A minibinder against a polymerase beta nucleotidyltransferase domain-containing protein

The starting design is a 69-residue minibinder that lays its second and third helices against a polymerase beta nucleotidyltransferase domain-containing protein. All structures and binding outcomes described here are computed rather than measured.

Target sequence, possibly a single domain of the protein: MAIDLGGGSSQYLQEELERISGIIIKNCRPEKIILFGSLAGGRAKEYSDLDLVVVMKTDMRFMDRLLFLARLTKPQVGVDFLVYTPEEFRQMMEDGNLFLKEEVVKKGVVLYDSGAAGIHGLA

Starting binder sequence: DKEEILKKLEEALDKFIERVEKSPEDFSEESRVVLRMIRKFIARFSAYGDPNIKIMKEFIEYIENFLKQ

Folding the sequences together gives this model.
Amino acid sequence: MAIDLGGGSSQYLQEELERISGIIIKNCRPEKIILFGSLAGGRAKEYSDLDLVVVMKTDMRFMDRLLFLARLTKPQVGVDFLVYTPEEFRQMMEDGNLFLKEEVVKKGVVLYDSGAAGIHGLA
Amino acid sequence: DKEEILKKLEEALDKFIERVEKSPEDFSEESRVVLRMIRKFIARFSAYGDPNIKIMKEFIEYIENFLKQ
Repeated sequence: MAIDLGGGSSQYLQEELERISGIIIKNCRPEKIILFGSLAGGRAKEYSDLDLVVVMKTDMRFMDRLLFLARLTKPQVGVDFLVYTPEEFRQMMEDGNLFLKEEVVKKGVVLYDSGAAGIHGLA
Repeated sequence: DKEEILKKLEEALDKFIERVEKSPEDFSEESRVVLRMIRKFIARFSAYGDPNIKIMKEFIEYIENFLKQ
């Protein structure tokens, strides 16, 4: 899915977002990838970091998930990977987690959803 | 007790930063990624009041292990 980051956004950041997302989708088969933070709000800046929530099955500890994705994608910009299992994500939403509800779900941009339209999650 | 664990994390983070400033060549790219994530996590706690105690303990363990090296 192409994301319009608005005027002043770096084509470099858009390309890096697509590259990182593609690697994660291909190698980890996530349920969701959600962009949040300043880039999701349409206020892209030349030096903006990428803030990503990735929902995927894993047995790793939370810290190890970050390191795994960092090693896998080798980001060329600052990236914040928040990796939750589907069960963790569901439980946090049921518990009314304010960060997840307000910054990620409400304001974020869903980049990939494996359940949407059944096939690609990009429809 | 969530506030106490957050204080421990902030103290550990200060020591981590101090170590990096003294020996930047020993500071790996992985350590930079972890440092950025911890800073953002603390900022989220400050803004939303929603720390996961388990995650904070994992961050503390990572920093303490790093400082032992």

The binder's Val33, Val34, Met37, Ile55, Phe59 and Tyr62 cover a hydrophobic helical patch formed by target Phe62, Met63, Leu66 and Leu67. Around it, binder Glu30 pairs with target Arg71, and binder Glu58 and Glu61 with target Arg61. The binder's Lys40 and Arg44 meet the target's acidic Asp49, Asp51 and Asp80, while binder Tyr48 and Asp50 reach the target segment from Asn97 to Glu103.

Each trial modifies the best design so far and is compared with it. Mutations are carried forward only where stated.

1. The first trial puts glutamine in place of binder Met37, which rests against target Leu66 from the second helix. The predicted effect on binding, judged against the starting design, is neutral. Gln37 keeps the Leu66 contact and adds a hydrogen bond to the backbone of target Phe81. In this setting, the bond may only repay the cost of removing water from the amide.

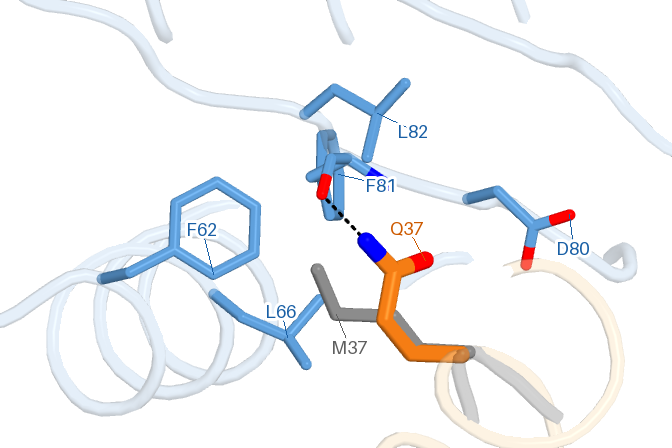
Glutamine (orange) in place of Met37 (gray), with target Leu66, Asp80 and Phe81 among the residues in blue. Each close-up shows one of several predicted models, with close polar atoms joined by dashes; the text follows the consensus of the predictions, so the two can differ.

2. Serine goes in place of binder Ile55, a third-helix residue lying against target Phe62. Given this mutation, the model expects diminished binding. No reliable bound arrangement emerges, but a small hydroxyl side chain probably covers the aromatic ring less well than isoleucine does.

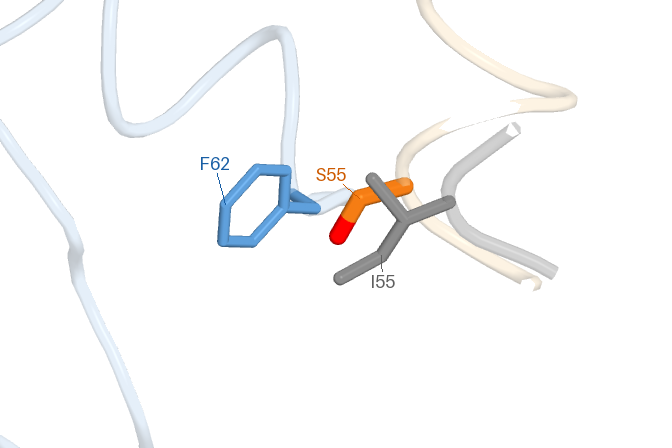
Serine in place of Ile55, with target Phe62.

3. Tryptophan is tried in place of binder Val34, which touches target Met63 and Leu67. Computed affinity following the mutation turns out lower. The model cannot place this variant with confidence. A plausible reading is that the indole ring is too large for the space valine occupies between the helices.

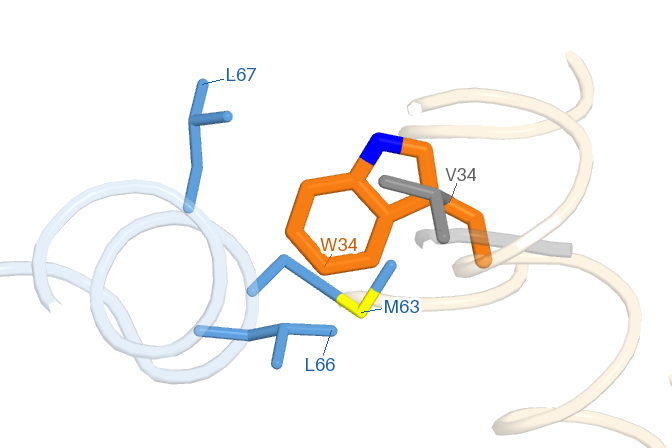
Tryptophan in place of Val34, with target Met63, Leu66 and Leu67.

4. The binder receives arginine in place of Glu58 and serine in place of Phe59. Glu58 forms a salt bridge with target Arg61 and hydrogen bonds to the backbone of target Phe62 and Met63, both of which Phe59 also touches. This variant is predicted to bind the target far worse, and its position is uncertain. Charge repulsion from Arg61 and lost aromatic packing are both plausible causes, which the trial cannot separate.

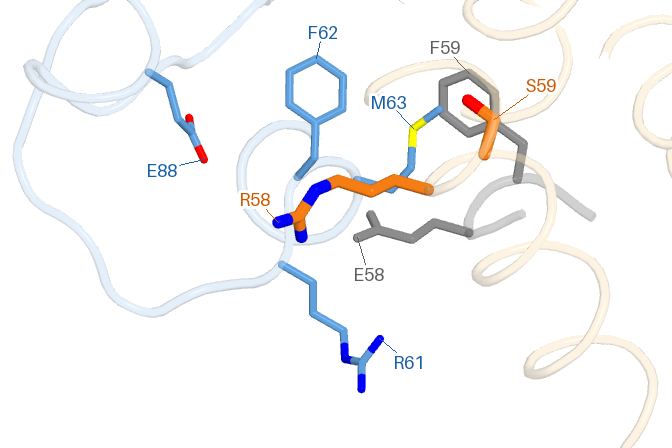
Arginine in place of Glu58 and serine in place of Phe59, with target Arg61, Phe62 and Met63.

5. Aspartate goes in place of binder Glu30, which lies against target Leu67 and pairs with Arg71. Once it is in the sequence, affinity is expected to be essentially unchanged. Asp30 preserves both interactions, suggesting that the shorter acid has enough reach in this version of the interface.

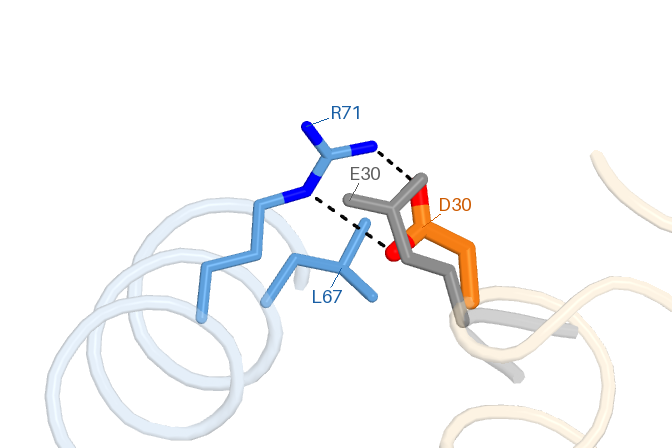
Aspartate in place of Glu30, with target Leu67 and Arg71.

6. This trial puts glutamine in place of binder Arg36, which only grazes target Asp49, Gly78 and Val79. The model suggests that this leaves affinity about where it was. Gln36 makes a hydrogen bond to Asp49, so a neutral polar side chain seems able to supply what the loosely engaged arginine offers.

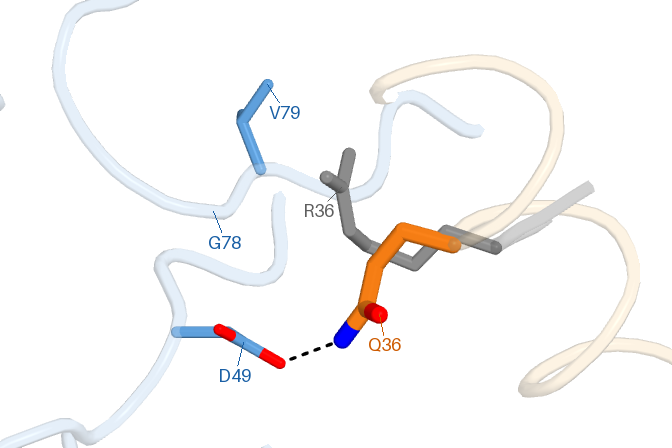
Glutamine in place of Arg36, with target Asp49, Gly78 and Val79.

7. Arginine is introduced in place of Asp50, a binder loop residue hydrogen-bonded to target Asn97. The predicted effect on binding, judged against the best design so far, is a reduction. The modelled complex is too uncertain to show new contacts. Arginine is longer and donates hydrogen bonds where aspartate accepts them, so it may suit this loop poorly.

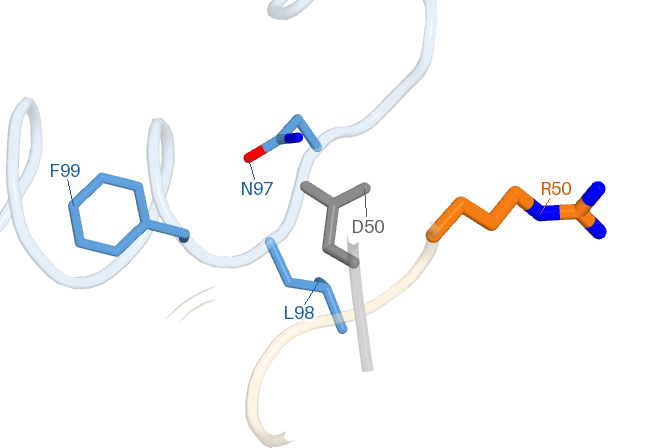
Arginine in place of Asp50, with target Asn97, Leu98 and Phe99.

8. The binder takes serine in place of Asp1 and phenylalanine in place of Val33. Asp1 has no lasting contact with the target, while Val33 touches target Leu66. Given these mutations, the model expects improved binding, and both are carried forward. Ser1 remains unengaged, whereas Phe33 spreads across target Leu66, Leu67, Ala70 and Phe81. Fuller coverage of this hydrophobic surface is a likely explanation, although neither mutation is tested alone.

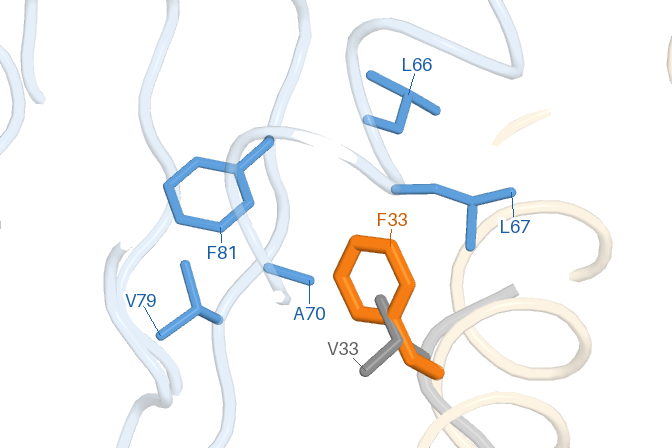
Phenylalanine in place of Val33, with target Leu66, Leu67, Ala70, Val79 and Phe81.

9. Leucine in place of binder Glu61 is combined with histidine in place of binder Tyr62. The glutamate pairs with target Arg61, and the tyrosine rests on target Met63. Computed affinity following these mutations turns out lower. Leu61 hardly reaches Arg61, while His62 still meets Met63. The missing salt bridge, the smaller and more polar ring, or both may be responsible.

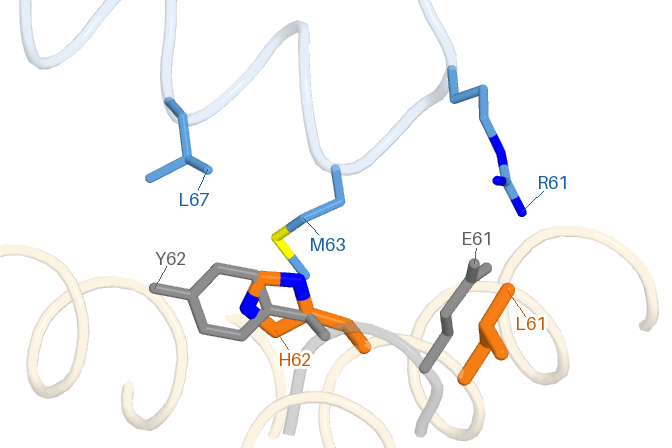
Leucine in place of Glu61 and histidine in place of Tyr62, with target Arg61, Met63 and Leu67.

10. Glutamine goes in place of binder Glu58, the partner of target Arg61 and of the backbone at Phe62 and Met63. This variant is predicted to bind the target worse. Gln58 still touches Arg61 and bonds to the Met63 backbone, but loses the salt bridge and its hold on Phe62. Less complete hydrogen bonding at the start of the target helix may matter as much as the charge.

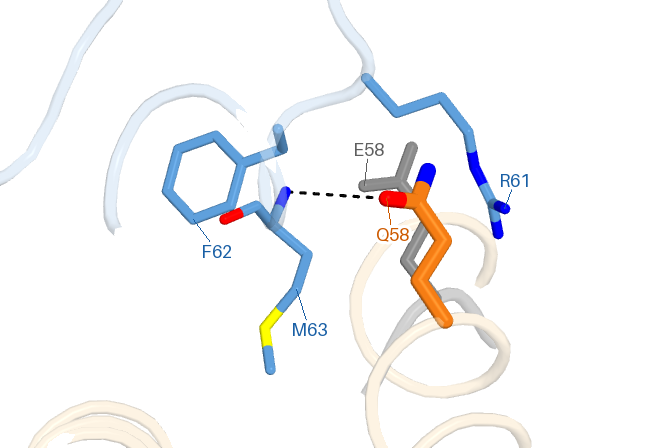
Glutamine in place of Glu58, with target Arg61, Phe62 and Met63.

11. Glutamate is tried in place of binder Phe33, which covers target Leu66, Leu67, Ala70 and Phe81. Once it is in the sequence, affinity is expected to be lower. Glu33 merely brushes target Val79, and binder Met37, Asp50 and Glu58 also lose interactions. A carboxylate is costly to bury among nonpolar groups, which probably explains its withdrawal from the patch.

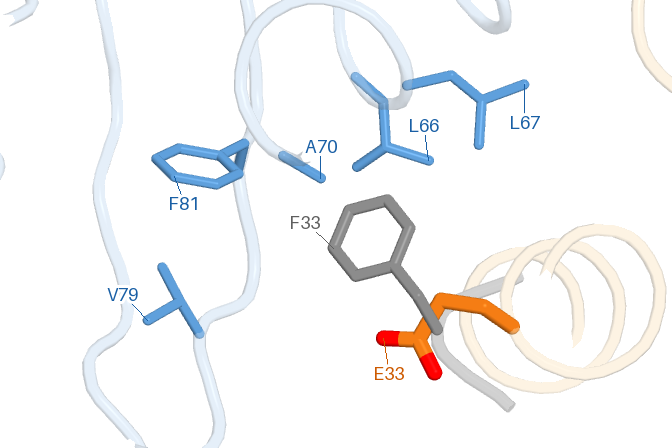
Glutamate in place of Phe33, with target Leu66, Leu67, Ala70, Val79 and Phe81.

12. This trial puts glycine in place of binder Arg36, which now donates a hydrogen bond to the backbone of target Val79. The model suggests that this leaves affinity lower than before. Gly36 makes no persistent contact, and binder Phe33 parts from target Leu66. Besides removing the side chain, glycine may loosen the helix that presents the aromatic ring.

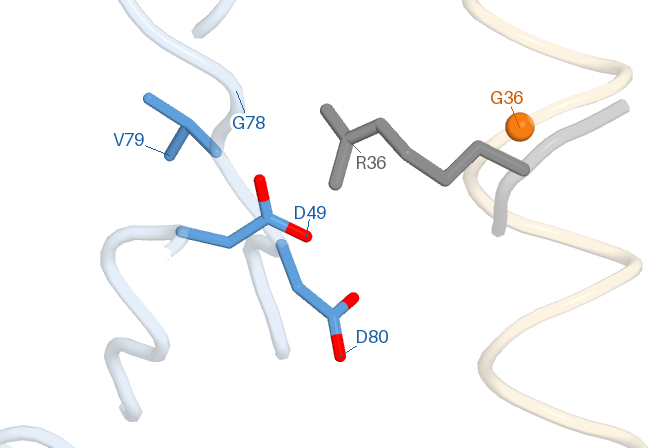
Glycine in place of Arg36, with target Asp49, Gly78, Val79 and Asp80.

13. Glutamine is again put in place of binder Met37, which now touches target Leu66 and Asp80. The predicted effect on binding is an improvement, and the mutation is carried forward. Gln37 retains both contacts and forms hydrogen bonds to Asp80 and the Phe81 backbone, while binder Phe59 gains contact with Leu66. The Asp80 bond is absent in the first trial, so Phe33, one helical turn away, may help seat the amide where it is better satisfied.

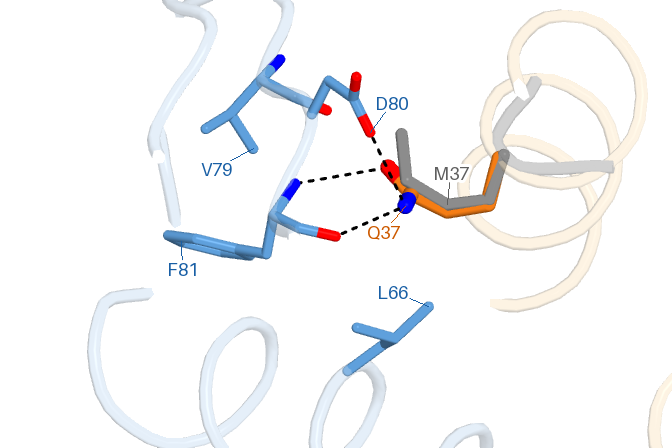
Glutamine in place of Met37, with target Leu66, Val79, Asp80 and Phe81.

14. The binder receives phenylalanine in place of Tyr48 and asparagine in place of Glu58. Tyr48 lies against target Leu98, Phe99 and Glu103, hydrogen-bonding to the last, while Glu58 engages target Arg61, Phe62 and Met63. Given both mutations, the model expects essentially unaltered binding. The Glu103 hydrogen bond and Arg61 salt bridge disappear, but Phe48 keeps the ring contacts and Asn58 bonds to the backbone of Phe62 and Met63. These retained features may be the important ones, although contacts gained and lost elsewhere could mask opposing effects.

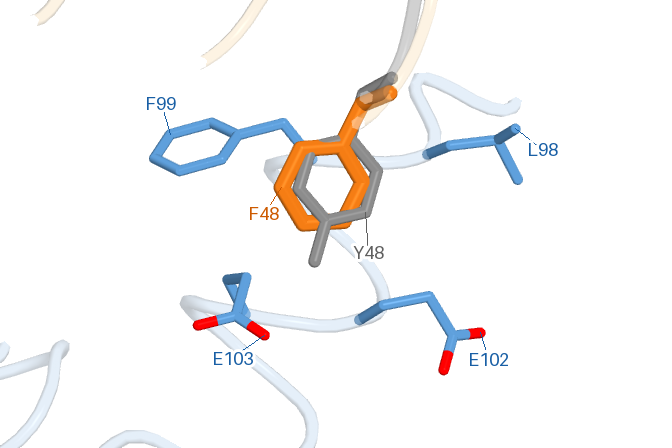
Phenylalanine in place of Tyr48, with target Leu98, Phe99, Glu102 and Glu103.

15. Aspartate is tried again in place of binder Glu30, still the partner of target Leu67 and Arg71. Computed affinity following the mutation turns out lower. Asp30 keeps both interactions, but binder Gln37 loses its hydrogen bond to target Asp80, and binder Arg44 and Phe59 leave target Phe36 and Leu66, respectively. Reaching Arg71 with a shorter side chain may require a shift that the starting design tolerates better.

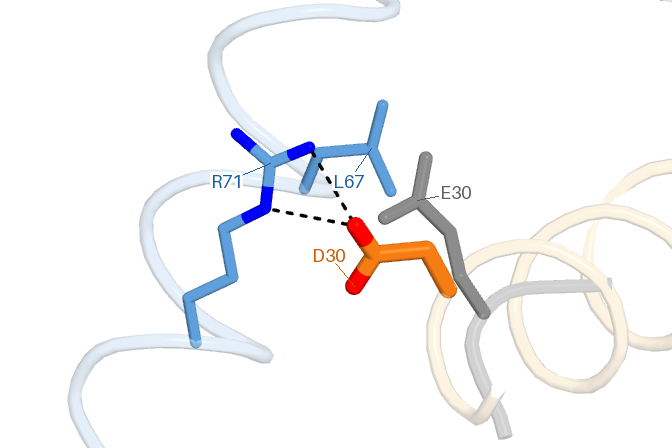
Aspartate in place of Glu30, with target Leu67 and Arg71.

16. Threonine goes in place of Ser28, a binder loop residue with no stable target contact. This variant is predicted to bind the target better, and it is carried forward. Thr28 also stays clear of the target. Elsewhere, binder Tyr62 gains contact with target Leu67, and binder Asp50 loses its hydrogen bond to target Asn97. The contacts do not readily explain the gain, which may be indirect.

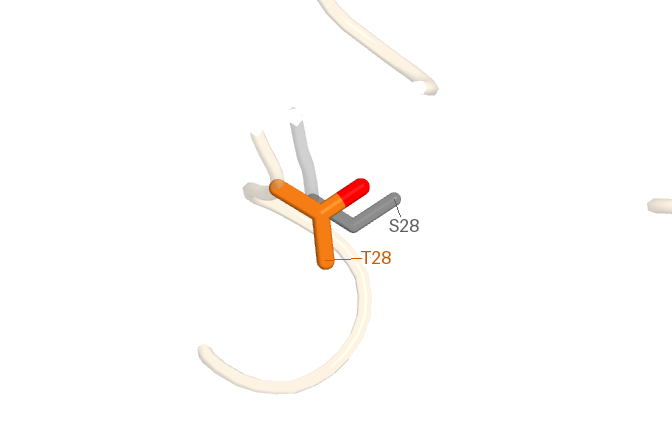
Threonine in place of Ser28, with no target residue near enough to be drawn.

17. Glutamine is tried again in place of binder Glu58, which still pairs with target Arg61 and bonds to the backbone of Phe62 and Met63. Once it is in the sequence, affinity is expected to be about the same. The salt bridge goes, as does the packing of binder positions 58 and 59 against Phe62. Unlike in trial 10, however, Gln58 keeps both backbone bonds, which may be why the neutral amide suffices.

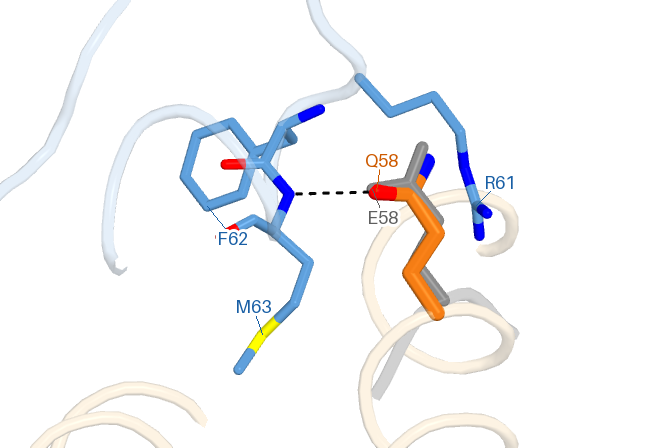
Glutamine in place of Glu58, with target Arg61, Phe62 and Met63.

18. Isoleucine goes in place of binder Val34, which now touches only target Met63. The model suggests that this leaves affinity far lower than before. Ile34 reaches target Leu67 as well, and binder Asp50 regains its bond to target Asn97, but binder Phe33, Phe59 and Tyr62 lose contact with target Val79, Leu66 and Leu67, respectively. Taken with the tryptophan result, this suggests a tight site where even one extra carbon displaces the surrounding rings.

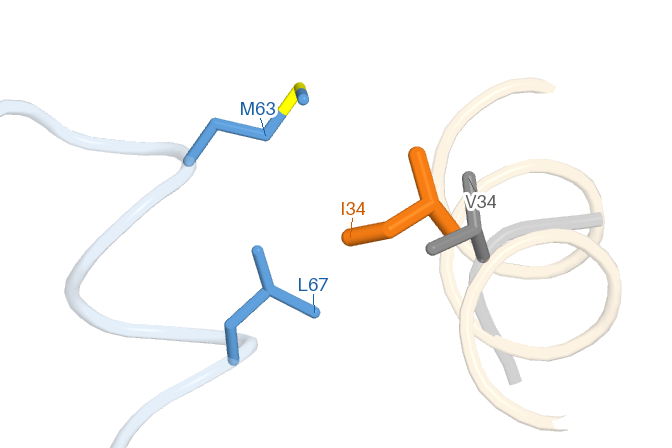
Isoleucine in place of Val34, with target Met63 and Leu67.

The best design overall comes from trial 16. It carries serine in place of Asp1, threonine in place of Ser28, phenylalanine in place of Val33 and glutamine in place of Met37. It is predicted to bind far better than the starting design, and its interface is modelled with confidence.

Final binder sequence: SKEEILKKLEEALDKFIERVEKSPEDFTEESRFVLRQIRKFIARFSAYGDPNIKIMKEFIEYIENFLKQ

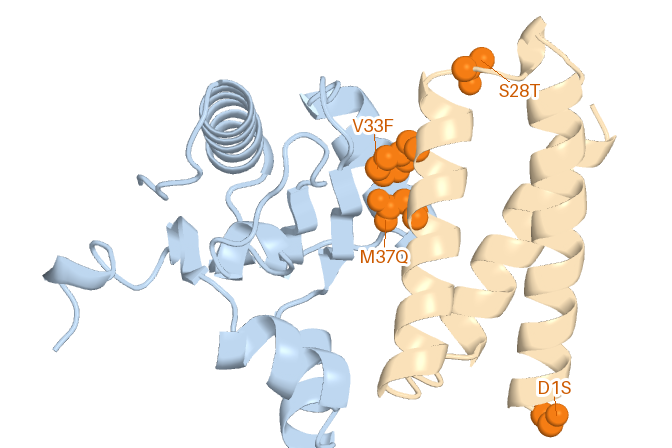
The whole final complex, with the target in pale blue, the binder in pale orange and the side chains that differ from the start as orange spheres.

The predictions favor a binder that covers the target's hydrophobic helix with closely fitted side chains. Phenylalanine suits binder position 33, where it extends from that helix to target Val79 and Phe81, whereas position 34 is best left as a compact valine. Binder Ile55, Phe59 and Tyr62 complete the cover. With Phe33 present, glutamine is favored at position 37, where it can bond to target Asp80 and the Phe81 backbone.

Around this core, the predictions favor acids at binder positions 30 and 61 facing the target's arginines, with glutamate the safer length at 30. Position 58 appears to need a hydrogen-bond acceptor for the backbone of target Phe62 and Met63, most dependably glutamate. Position 36 accepts arginine or glutamine, position 48 seems suited to an aromatic ring, and threonine is preferred at 28 for unclear reasons. Binder Lys40 and Arg44 complement the target's aspartates, although neither is varied.

The changes the predictions disfavor are added bulk at binder position 34, an acid at 33, glycine at 36, serine at 55 and arginine at 50, along with arginine at 58 paired with serine at 59, and leucine at 61 paired with histidine at 62. Identical mutations at 30, 37 and 58 fare differently as the design evolves, so each preference is best judged in the sequence that will carry it.